Minibinder design against a VOC domain-containing protein from Actinomycetes

The binder covers a surface of the target made of several strands, a short helical stretch and the loops around them. Leucine, valine and isoleucine side chains give this surface nonpolar patches, with arginines, histidines and glutamines among them. The binder is 70 residues long and reaches the surface with its N-terminal loop, its first and third helices and its C-terminal loop.

Target sequence: MTQPFEAGVVVRDLEVMERFYGEVLGCVPVHRSRIPQAIAGPAGLGGQLLVVWLEVPSGGRIKLIHPRVSAASVPSAVPLAERCGLAYLTFYVDDIAPLVAVLPAAGGRPLSSPVVVSVRGRRISFWADPEGNGVELVDRRGGGLEAG

Starting binder sequence: SDFSFDDDTWAAMDAFAPIYLKAEKKAGGDDKKFRKLVIKDAKEKGFSDKKIKEYLKDIEWFLFGYPFAN

Backbone model:
């Protein structure tokens, strides 16, 4: 199997959202497509779309989907678990600390308090992305919690 | 060309999509026949080889994902 798992995120500001996931979170843009009405419509996606595929370093892809007709903004619940449905995406990173320092300037908003939560040597941090979607950062190097 | 909603690029994409869909239907799952039909019909409508390749890649990335579109 050659295709990874993919999550689609509909965005209003493609440039801001691509910078957040790409330049800040380290996802790698691998393709950009213009999708015409005659393809997107029957697929159930409405109308003309711009789509950016970004590879996630720990595996999988994110598709940033920018429709020509702006989508409604429906930010994630606070707390994230107060509403059924897709709640957040998890990104495993080498070190949370430098990201936490730069995420606010990139339009991220912290959702966890304290901003970095440490439990049994594992560090995690929950954020809203610039358009209010839930994001979890997990420190991949957060300790030897592995048995044995 | 900018990655945006410019009128000329989108008019070209909207004109290309029916050619793609018609060839897909006619080819009945035969990829070689599909490719020949799409190229023939798009060239008759004035699309360059470069634009045909570009538009095919965009549509097929969306439908099939990498690596089929590559």
């Amino acid at each position: 199997m050659t295709q990874p798992f993919e999550a689609g995120v509909v965005v209003r500001d493609l440039e801001v959202m691509e910078r957040f996931y790409g330049e800040v979170l380290g996802c790698v843009p691998v393709h950009r497509s213009r999708i015409p009405q005659a393809i997107a419509g029957p697929a159930g996606l409405g109308g003309q779309l711009l789509v950016v595929w970004l590879e996630v370093p720990s595996g999988g892809r994110i598709k940033l989907i920018h429709p020509r007709v702006s989508a409604a903004s429906v930010p994630s619940a606070v707390p994230l678990a107060e509403r059924c449905g897709l709640a957040y995406l998890t990104f495993y990173v080498d070190d949370i600390a430098p990201l936490v320092a730069v995420l606010p300037a990139a339009g991220g908003r912290p959702l966890s308090s304290p901003v970095v939560v440490s439990v049994r040597g594992r560090r995690i941090s929950f954020w809203a992305d610039p358009e209010g979607n839930g994001v979890e950062l997990v420190d991949r190097r957060g300790g030897g919690l592995e048995a044995g | 060309s900018d990655f945006s909603f410019d009128d000329d690029t989108w008019a070209a994409m909207d004109a290309f999509a029916p050619i793609y869909l018609k060839a897909e239907k006619k080819a009945g799952g035969d990829d070689k026949k599909f490719r020949k039909l799409v190229i023939k019909d798009a060239k008759e409508k004035g699309f360059s080889d470069k634009k045909i390749k570009e538009y095919l890649k965009d549509i097929e990335w969306f439908l099939f994902g990498y690596p089929f579109a590559n």

All structures and all gains or losses in binding described here are computed predictions, not measurements.

In the starting model, binder Phe3, Phe5 and Trp10 gather around target Leu50. From the third helix, binder Trp61 lies against target Val30, His31, Trp53 and Arg61, while binder Phe62 meets target Ile35, Ile39, Ala43 and Leu45. Each mutant carries one change to the binder and is compared with the parent sequence, meaning the best design up to that point.

1. K57S is computed to be neutral. Binder Lys57, in the third helix, rests against target His31, whereas the much shorter serine only grazes His31 and Ser33. Next door, binder Asp58 loses its hydrogen bond to His31 and gains a salt bridge with target Arg34. Either the lysine contact is worth little or this rearrangement makes up for it. The parent sequence keeps Lys57.

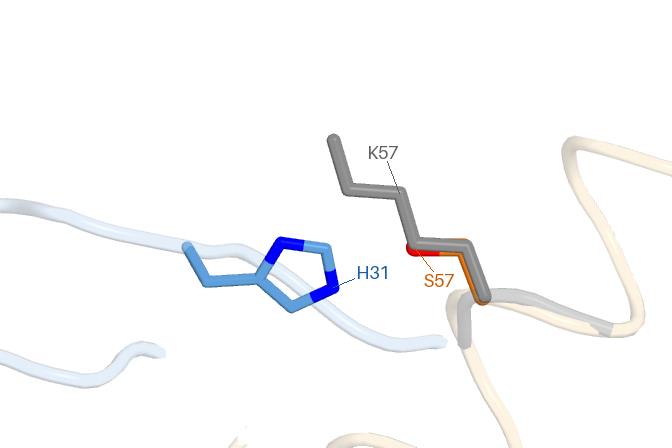
K57S beside target His31, with the old side chain in gray, the new one in orange and the target's residues in blue. Throughout, dashed lines are the polar contacts of just the one model drawn; the description keeps to bonds found in a majority of the models.

2. For F68L, the computed effect is negligible. Binder Phe68 sits in the C-terminal loop and only brushes target Gln3, and leucine makes no lasting contact with the target. Far along the chain, the backbone of binder Phe5 loses a hydrogen bond to target Arg68. The ring at position 68 covers so little of the target that there is probably not much to lose by replacing it. The change is not carried forward.

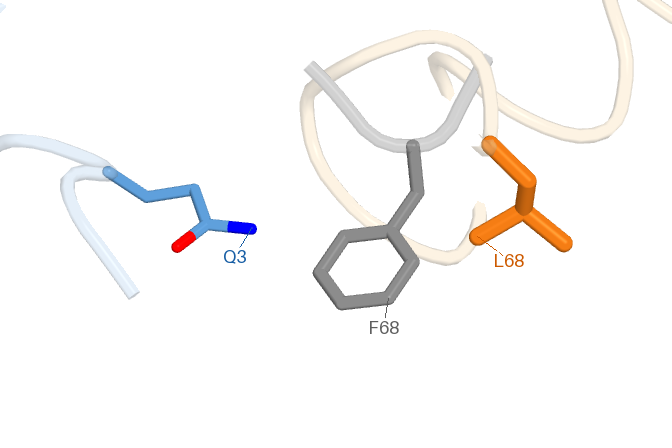
The F68L change, shown with target Gln3.

3. L21V makes no appreciable difference to predicted binding. Binder Leu21, in the first helix, packs against Ile39 in the target's helical stretch. Valine is one carbon shorter and just reaches Ala38 and Ile39, but binder Tyr20 now lies against Ile39 and may cover for it. Elsewhere, binder Phe3 adds target Val51 to its contacts, and the backbone of binder Phe64 loses its hydrogen bond to target Gln3. Leu21 stays.

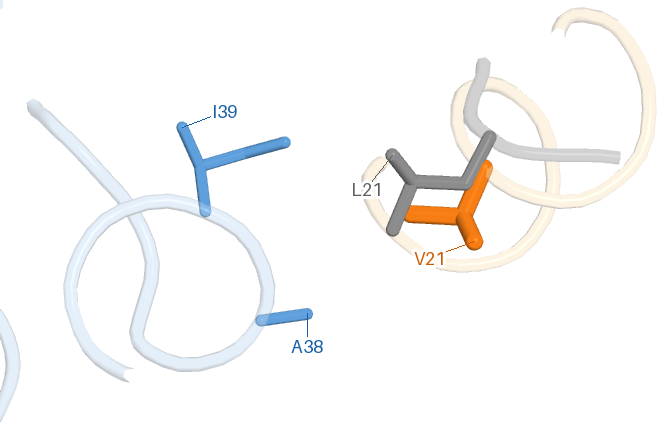
L21V next to target Ala38 and Ile39.

4. The L21I mutant is computed to be on a par with the parent sequence. Isoleucine keeps the leucine's contact with target Ile39 and also packs against Ala38. Since leucine, valine and isoleucine all fare alike, this position appears to accept aliphatic side chains without much regard for their shape. Touching one more target residue brings no evident benefit, and the parent sequence is unchanged.

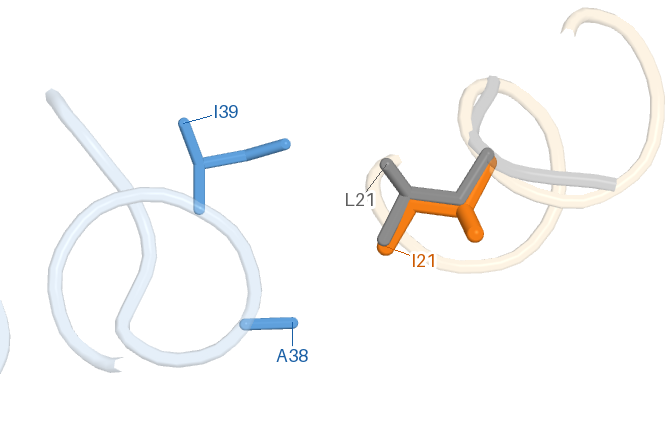
L21I with target Ala38 and Ile39.

5. W61H is computed to be unfavorable. The indole of binder Trp61 spans target Val30, His31, Trp53 and Arg61, offering a broad, flat face to nonpolar, aromatic and cationic neighbors. With histidine there, the binder cannot be placed on the target with confidence, so no new contacts can be described. A smaller and more polar ring presumably covers this patch too poorly to hold the third helix in place. Trp61 is retained.

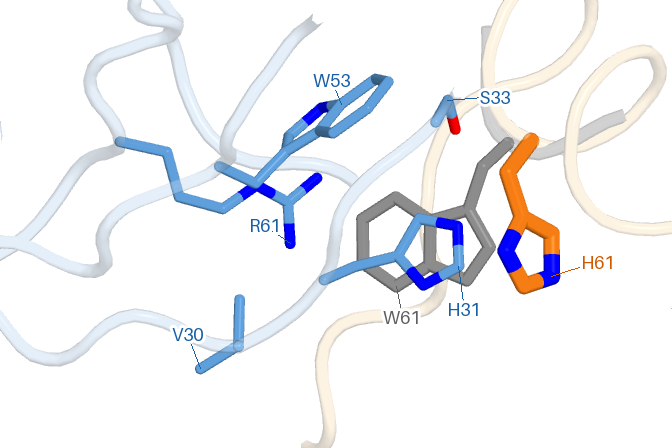
W61H among target Val30, His31, Ser33, Trp53 and Arg61.

6. With F64N, the computed outcome is neutral. Binder Phe64, at the end of the third helix, hydrogen bonds to target Gln3 through its backbone, and asparagine keeps only a glancing contact with that residue. Binder Asp2 loses its backbone hydrogen bond to target Arg34, and binder Asp58 exchanges its bond to target His31 for a salt bridge with Arg34. The phenyl ring does not pack on the target in the first place, which may explain why a small polar residue is tolerated. The change is set aside.

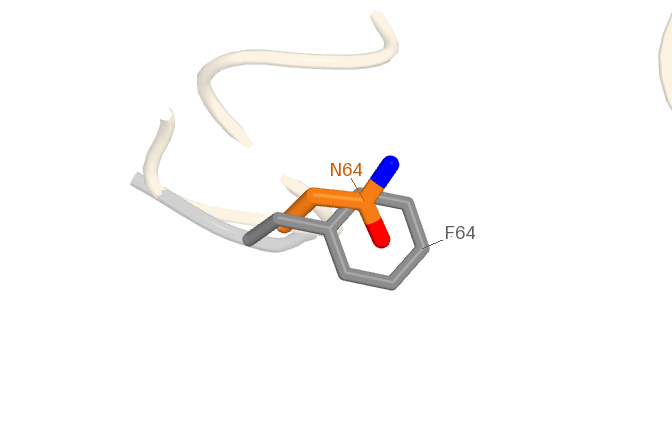
The F64N change, with no target residue near enough to be drawn.

7. K57N is computed to be neither favorable nor unfavorable. Like serine, asparagine gives up the lysine's packing against target His31 and makes only light contact with His31 and Ser33. His31 now hydrogen bonds to binder Trp61 instead of Asp58, and the backbone bond from binder Phe5 to target Arg68 is lost. The two mutants at position 57 together suggest that neither a long side chain nor a positive charge is needed there. The starting design remains the parent sequence.

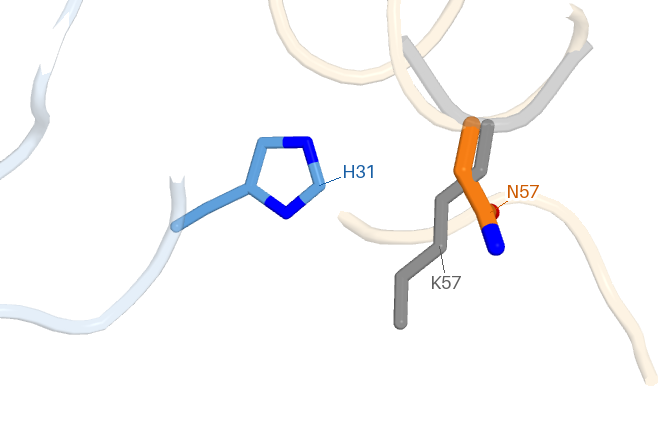
K57N alongside target His31.

8. The change W10F is computed to be favorable. Binder Trp10, in the first helix, packs against target Arg34, Ile35, Gln48, Leu49 and Leu50. Phenylalanine keeps all of these but Leu49 and adds Pro36. The contacts further along the helix also shift: binder Asp14 leaves target Gln48 to rest on Pro36 and hydrogen bond to the backbone of Ala38, while binder Ala17 moves from Pro36 to Ile39. The backbone bond from binder Phe5 to target Arg68 is lost. A plausible reading is that the smaller, wholly nonpolar ring still fills the site while letting the helix settle better against the target's helical stretch. This mutant becomes the parent sequence.

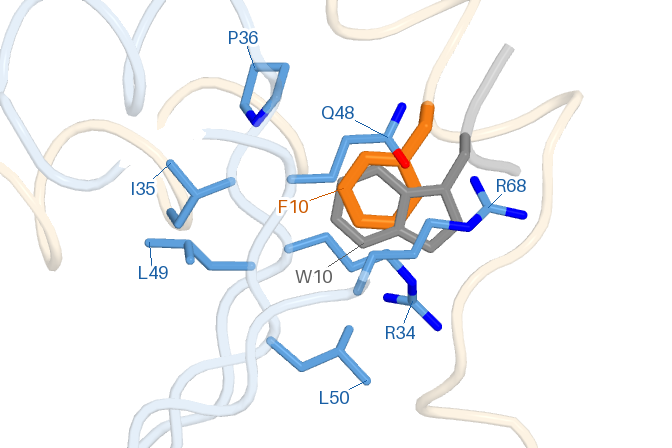
W10F surrounded by target Arg34, Ile35, Pro36, Gln48, Leu49, Leu50 and Arg68.

9. A17K gives an unfavorable computed result. Binder Ala17 lies against target Ile39. Lysine keeps that contact, adds Ala38 and hydrogen bonds to the Ala38 backbone, but binder Asp14 comes off target Pro36 and binder Asp2 loses its backbone bond to target Arg34. The lysine's own contacts look like gains and do not explain the result. One possibility is that a long, charged side chain is costly to fit where the helix approaches a nonpolar surface so closely. Ala17 is kept.

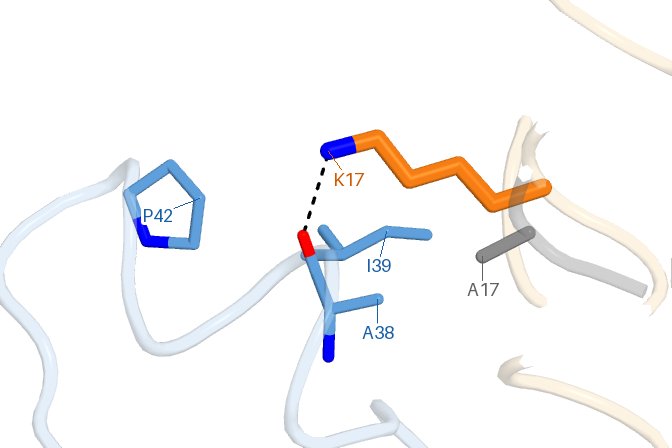
A17K near target Ala38, Ile39 and Pro42.

10. F10Y is computed to be strongly unfavorable. In the parent sequence, the ring of binder Phe10 sits among target Arg34, Ile35, Pro36, Gln48 and Leu50, and the tyrosine mutant yields no reliable model of the complex. The only chemical difference is a hydroxyl at the tip of the ring. Bulk alone is an unlikely cause, because the larger tryptophan is accommodated. More probably the hydroxyl points where it has no room or no hydrogen-bonding partner. The parent sequence keeps Phe10.

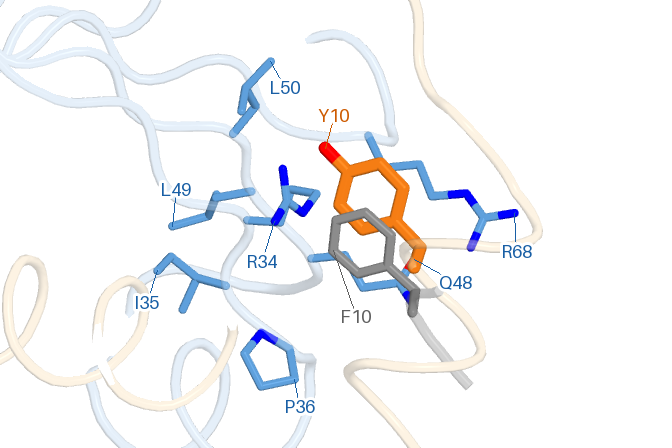
F10Y with target Arg34, Ile35, Pro36, Gln48, Leu49, Leu50 and Arg68.

11. D7Q leaves predicted binding essentially where it is. Binder Asp7, at the start of the first helix, forms a salt bridge with target Arg68. The uncharged glutamine has no stable contact with the target, while binder Asp14 regains its hydrogen bond to target Gln48. Salt bridges exposed to water often contribute little, because both partners are well solvated when apart, and that may be the case here. The change is not adopted.

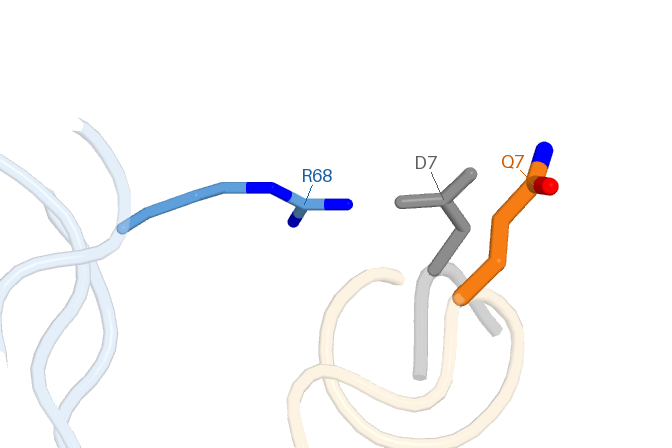
D7Q opposite target Arg68.

12. The computed effect of F10I is unfavorable. Isoleucine loses the phenylalanine's packing against target Arg34, Ile35, Pro36, Gln48 and Leu50, and rests on Arg68 instead. The salt bridge from binder Asp7 to Arg68 goes, as do the backbone bond from binder Asp2 to Arg34 and the contact of binder Asp14 with Pro36. Binder Lys51 also ends up close to the like-charged Arg34. Being nonpolar is apparently not enough at position 10, where a short, branched side chain seems unable to reach as a flat ring does. Phe10 stays in place.

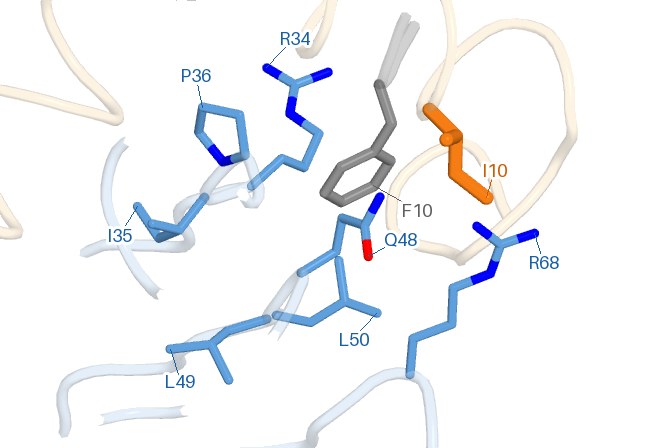
F10I at the site formed by target Arg34, Ile35, Pro36, Gln48, Leu49, Leu50 and Arg68.

13. F5W comes out as computationally neutral. Binder Phe5, in the N-terminal loop, packs against target Gln48, Leu49, Leu50, His66, Pro67 and Arg68, and tryptophan meets the same residues. Around target Arg34, a backbone hydrogen bond from binder Ser4 appears, while the salt bridge from binder Glu54 and a hydrogen bond from binder Asp58 disappear. Asp58 gains a bond to target Ser33. The site seems to have room for either aromatic side chain without rewarding the larger one. Phe5 is retained.

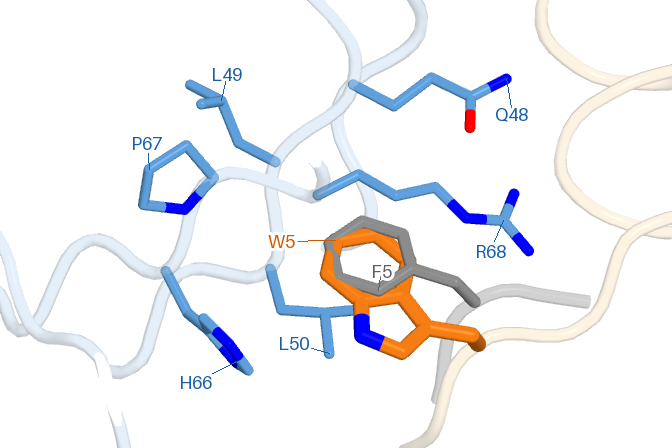
F5W against target Gln48, Leu49, Leu50, His66, Pro67 and Arg68.

14. F3D is computed to be unfavorable. Binder Phe3 lies across target Leu14, Arg32, Ser33, Arg34, Leu50, Val51 and Val52. Aspartate replaces all of this packing with a salt bridge to Arg32. Binder Phe10 also loses touch with target Pro36, although binder Asp14 picks up a hydrogen bond to target Gln48. The new charge pair evidently does not repay the loss of a ring that shields leucine and valine side chains from water. The parent sequence keeps Phe3.

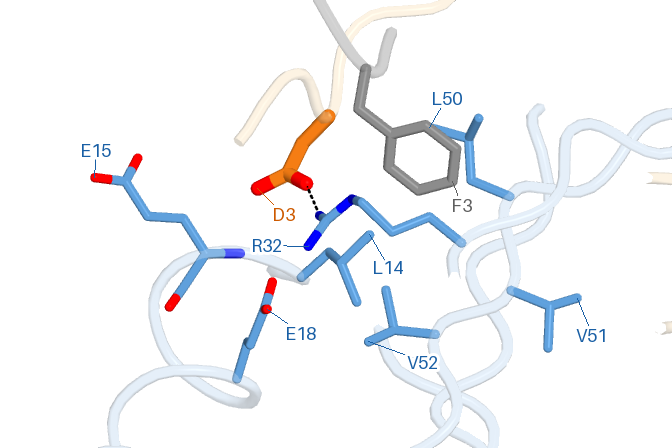
F3D with target Leu14, Glu15, Glu18, Arg32, Leu50, Val51 and Val52.

15. M13L is a favorable change by computation. Binder Met13 and the leucine that replaces it both pack against target Arg34 and Pro36, so the differences lie with their neighbors. Binder Ala17 gains Pro36 and binder Leu21 gains target Ala38, while binder Phe10 and Asp14 come off Pro36. Asp14 also switches its hydrogen bond from the Ala38 backbone to target Gln48. These exchanges give no clear reason for the gain. Leucine is less flexible than methionine and suits a helix well, so it may make the same contact at a lower cost in ordering. The mutant, now carrying W10F and M13L, becomes the parent sequence.

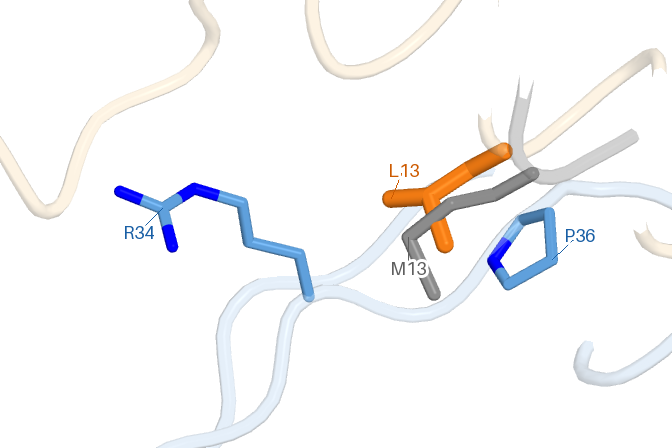
M13L beside target Arg34 and Pro36.

16. For F5D, the computed outcome is strongly unfavorable. Of the contacts that binder Phe5 makes with target Gln48, Leu49, Leu50, His66, Pro67 and Arg68, aspartate keeps only the packing on Leu50 and a backbone hydrogen bond to Arg68. The disturbance spreads to binder Phe3, which loses target Leu14, Ser33 and Val51. Binder Phe10 picks up Leu49 and Arg68, and binder Ser4 gains a backbone bond to target Arg34, but these do not make up the difference. With tryptophan tolerated and aspartate not, a large ring at position 5 probably helps seat the whole N-terminal loop. The change is discarded.

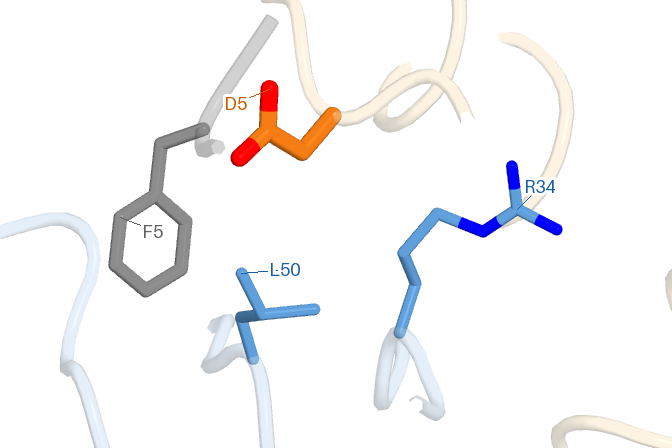
F5D with target Arg34 and Leu50, the old binder laid onto the new pose.

17. D14E is computed to be favorable. In the parent sequence, binder Asp14 only hydrogen bonds to target Gln48. Glutamate keeps that bond, packs against Pro36 and Gln37, and adds hydrogen bonds to the backbone of Gln37 and Ala38. Binder Ala17 gains target Ile39, while binder Leu21 loses Ala38. The charge is the same, so the benefit probably comes from reach. In these models aspartate bonds to either Gln48 or the Ala38 backbone, whereas one more methylene lets glutamate do both. Backbone amides at the start of a helix are good partners for a carboxylate. The change is carried forward.

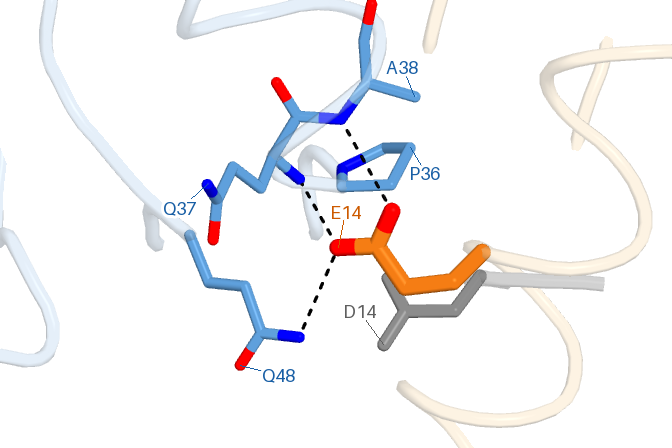
D14E with target Pro36, Gln37, Ala38 and Gln48.

The best design overall combines W10F, M13L and D14E, all on the target-facing side of the first helix. It is computed to be much more favorable than the starting design, and its interface is modelled with confidence.

Final binder sequence: SDFSFDDDTFAALEAFAPIYLKAEKKAGGDDKKFRKLVIKDAKEKGFSDKKIKEYLKDIEWFLFGYPFAN

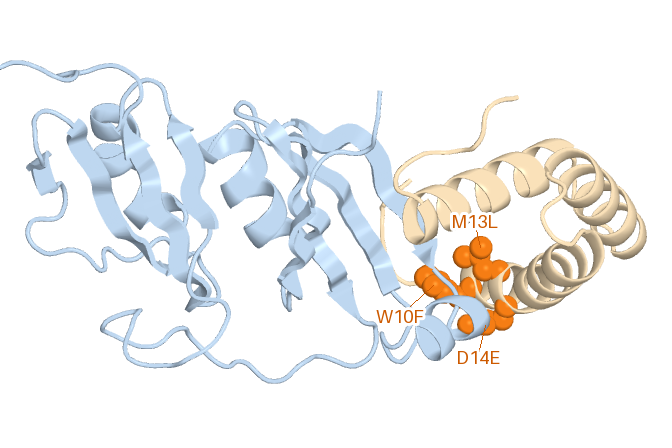
The whole final complex, with the target in pale blue, the binder in pale orange and the side chains that differ from the start as orange spheres.

For this target, the predictions favor an interface built on aromatic side chains. Binder position 3 does well with phenylalanine over target Leu14, Leu50 and Val52, and position 5 takes phenylalanine or tryptophan between Leu50 and the stretch from His66 to Arg68. Position 10 is the most selective of those tested, preferring phenylalanine to tryptophan against Arg34, Gln48 and Leu50. Position 61 favors tryptophan over histidine on the patch around target Val30 and Trp53. Binder Phe62 and Asp58 also make extensive contacts in the final model, but their importance is untested.

Along the first helix, the predictions favor leucine at position 13 against target Arg34 and Pro36, glutamate at 14 to join Gln48 with the backbone of Gln37 and Ala38, and alanine over lysine at 17. Position 21 accepts leucine, isoleucine or valine, and positions 7, 57, 64 and 68 are indifferent to the changes tried. The main things to avoid are aspartate in place of the rings at 3 and 5, even with target arginines close by, and tyrosine or isoleucine at 10. A new salt bridge or hydrogen bond is not predicted to help when it comes at the expense of the surrounding packing.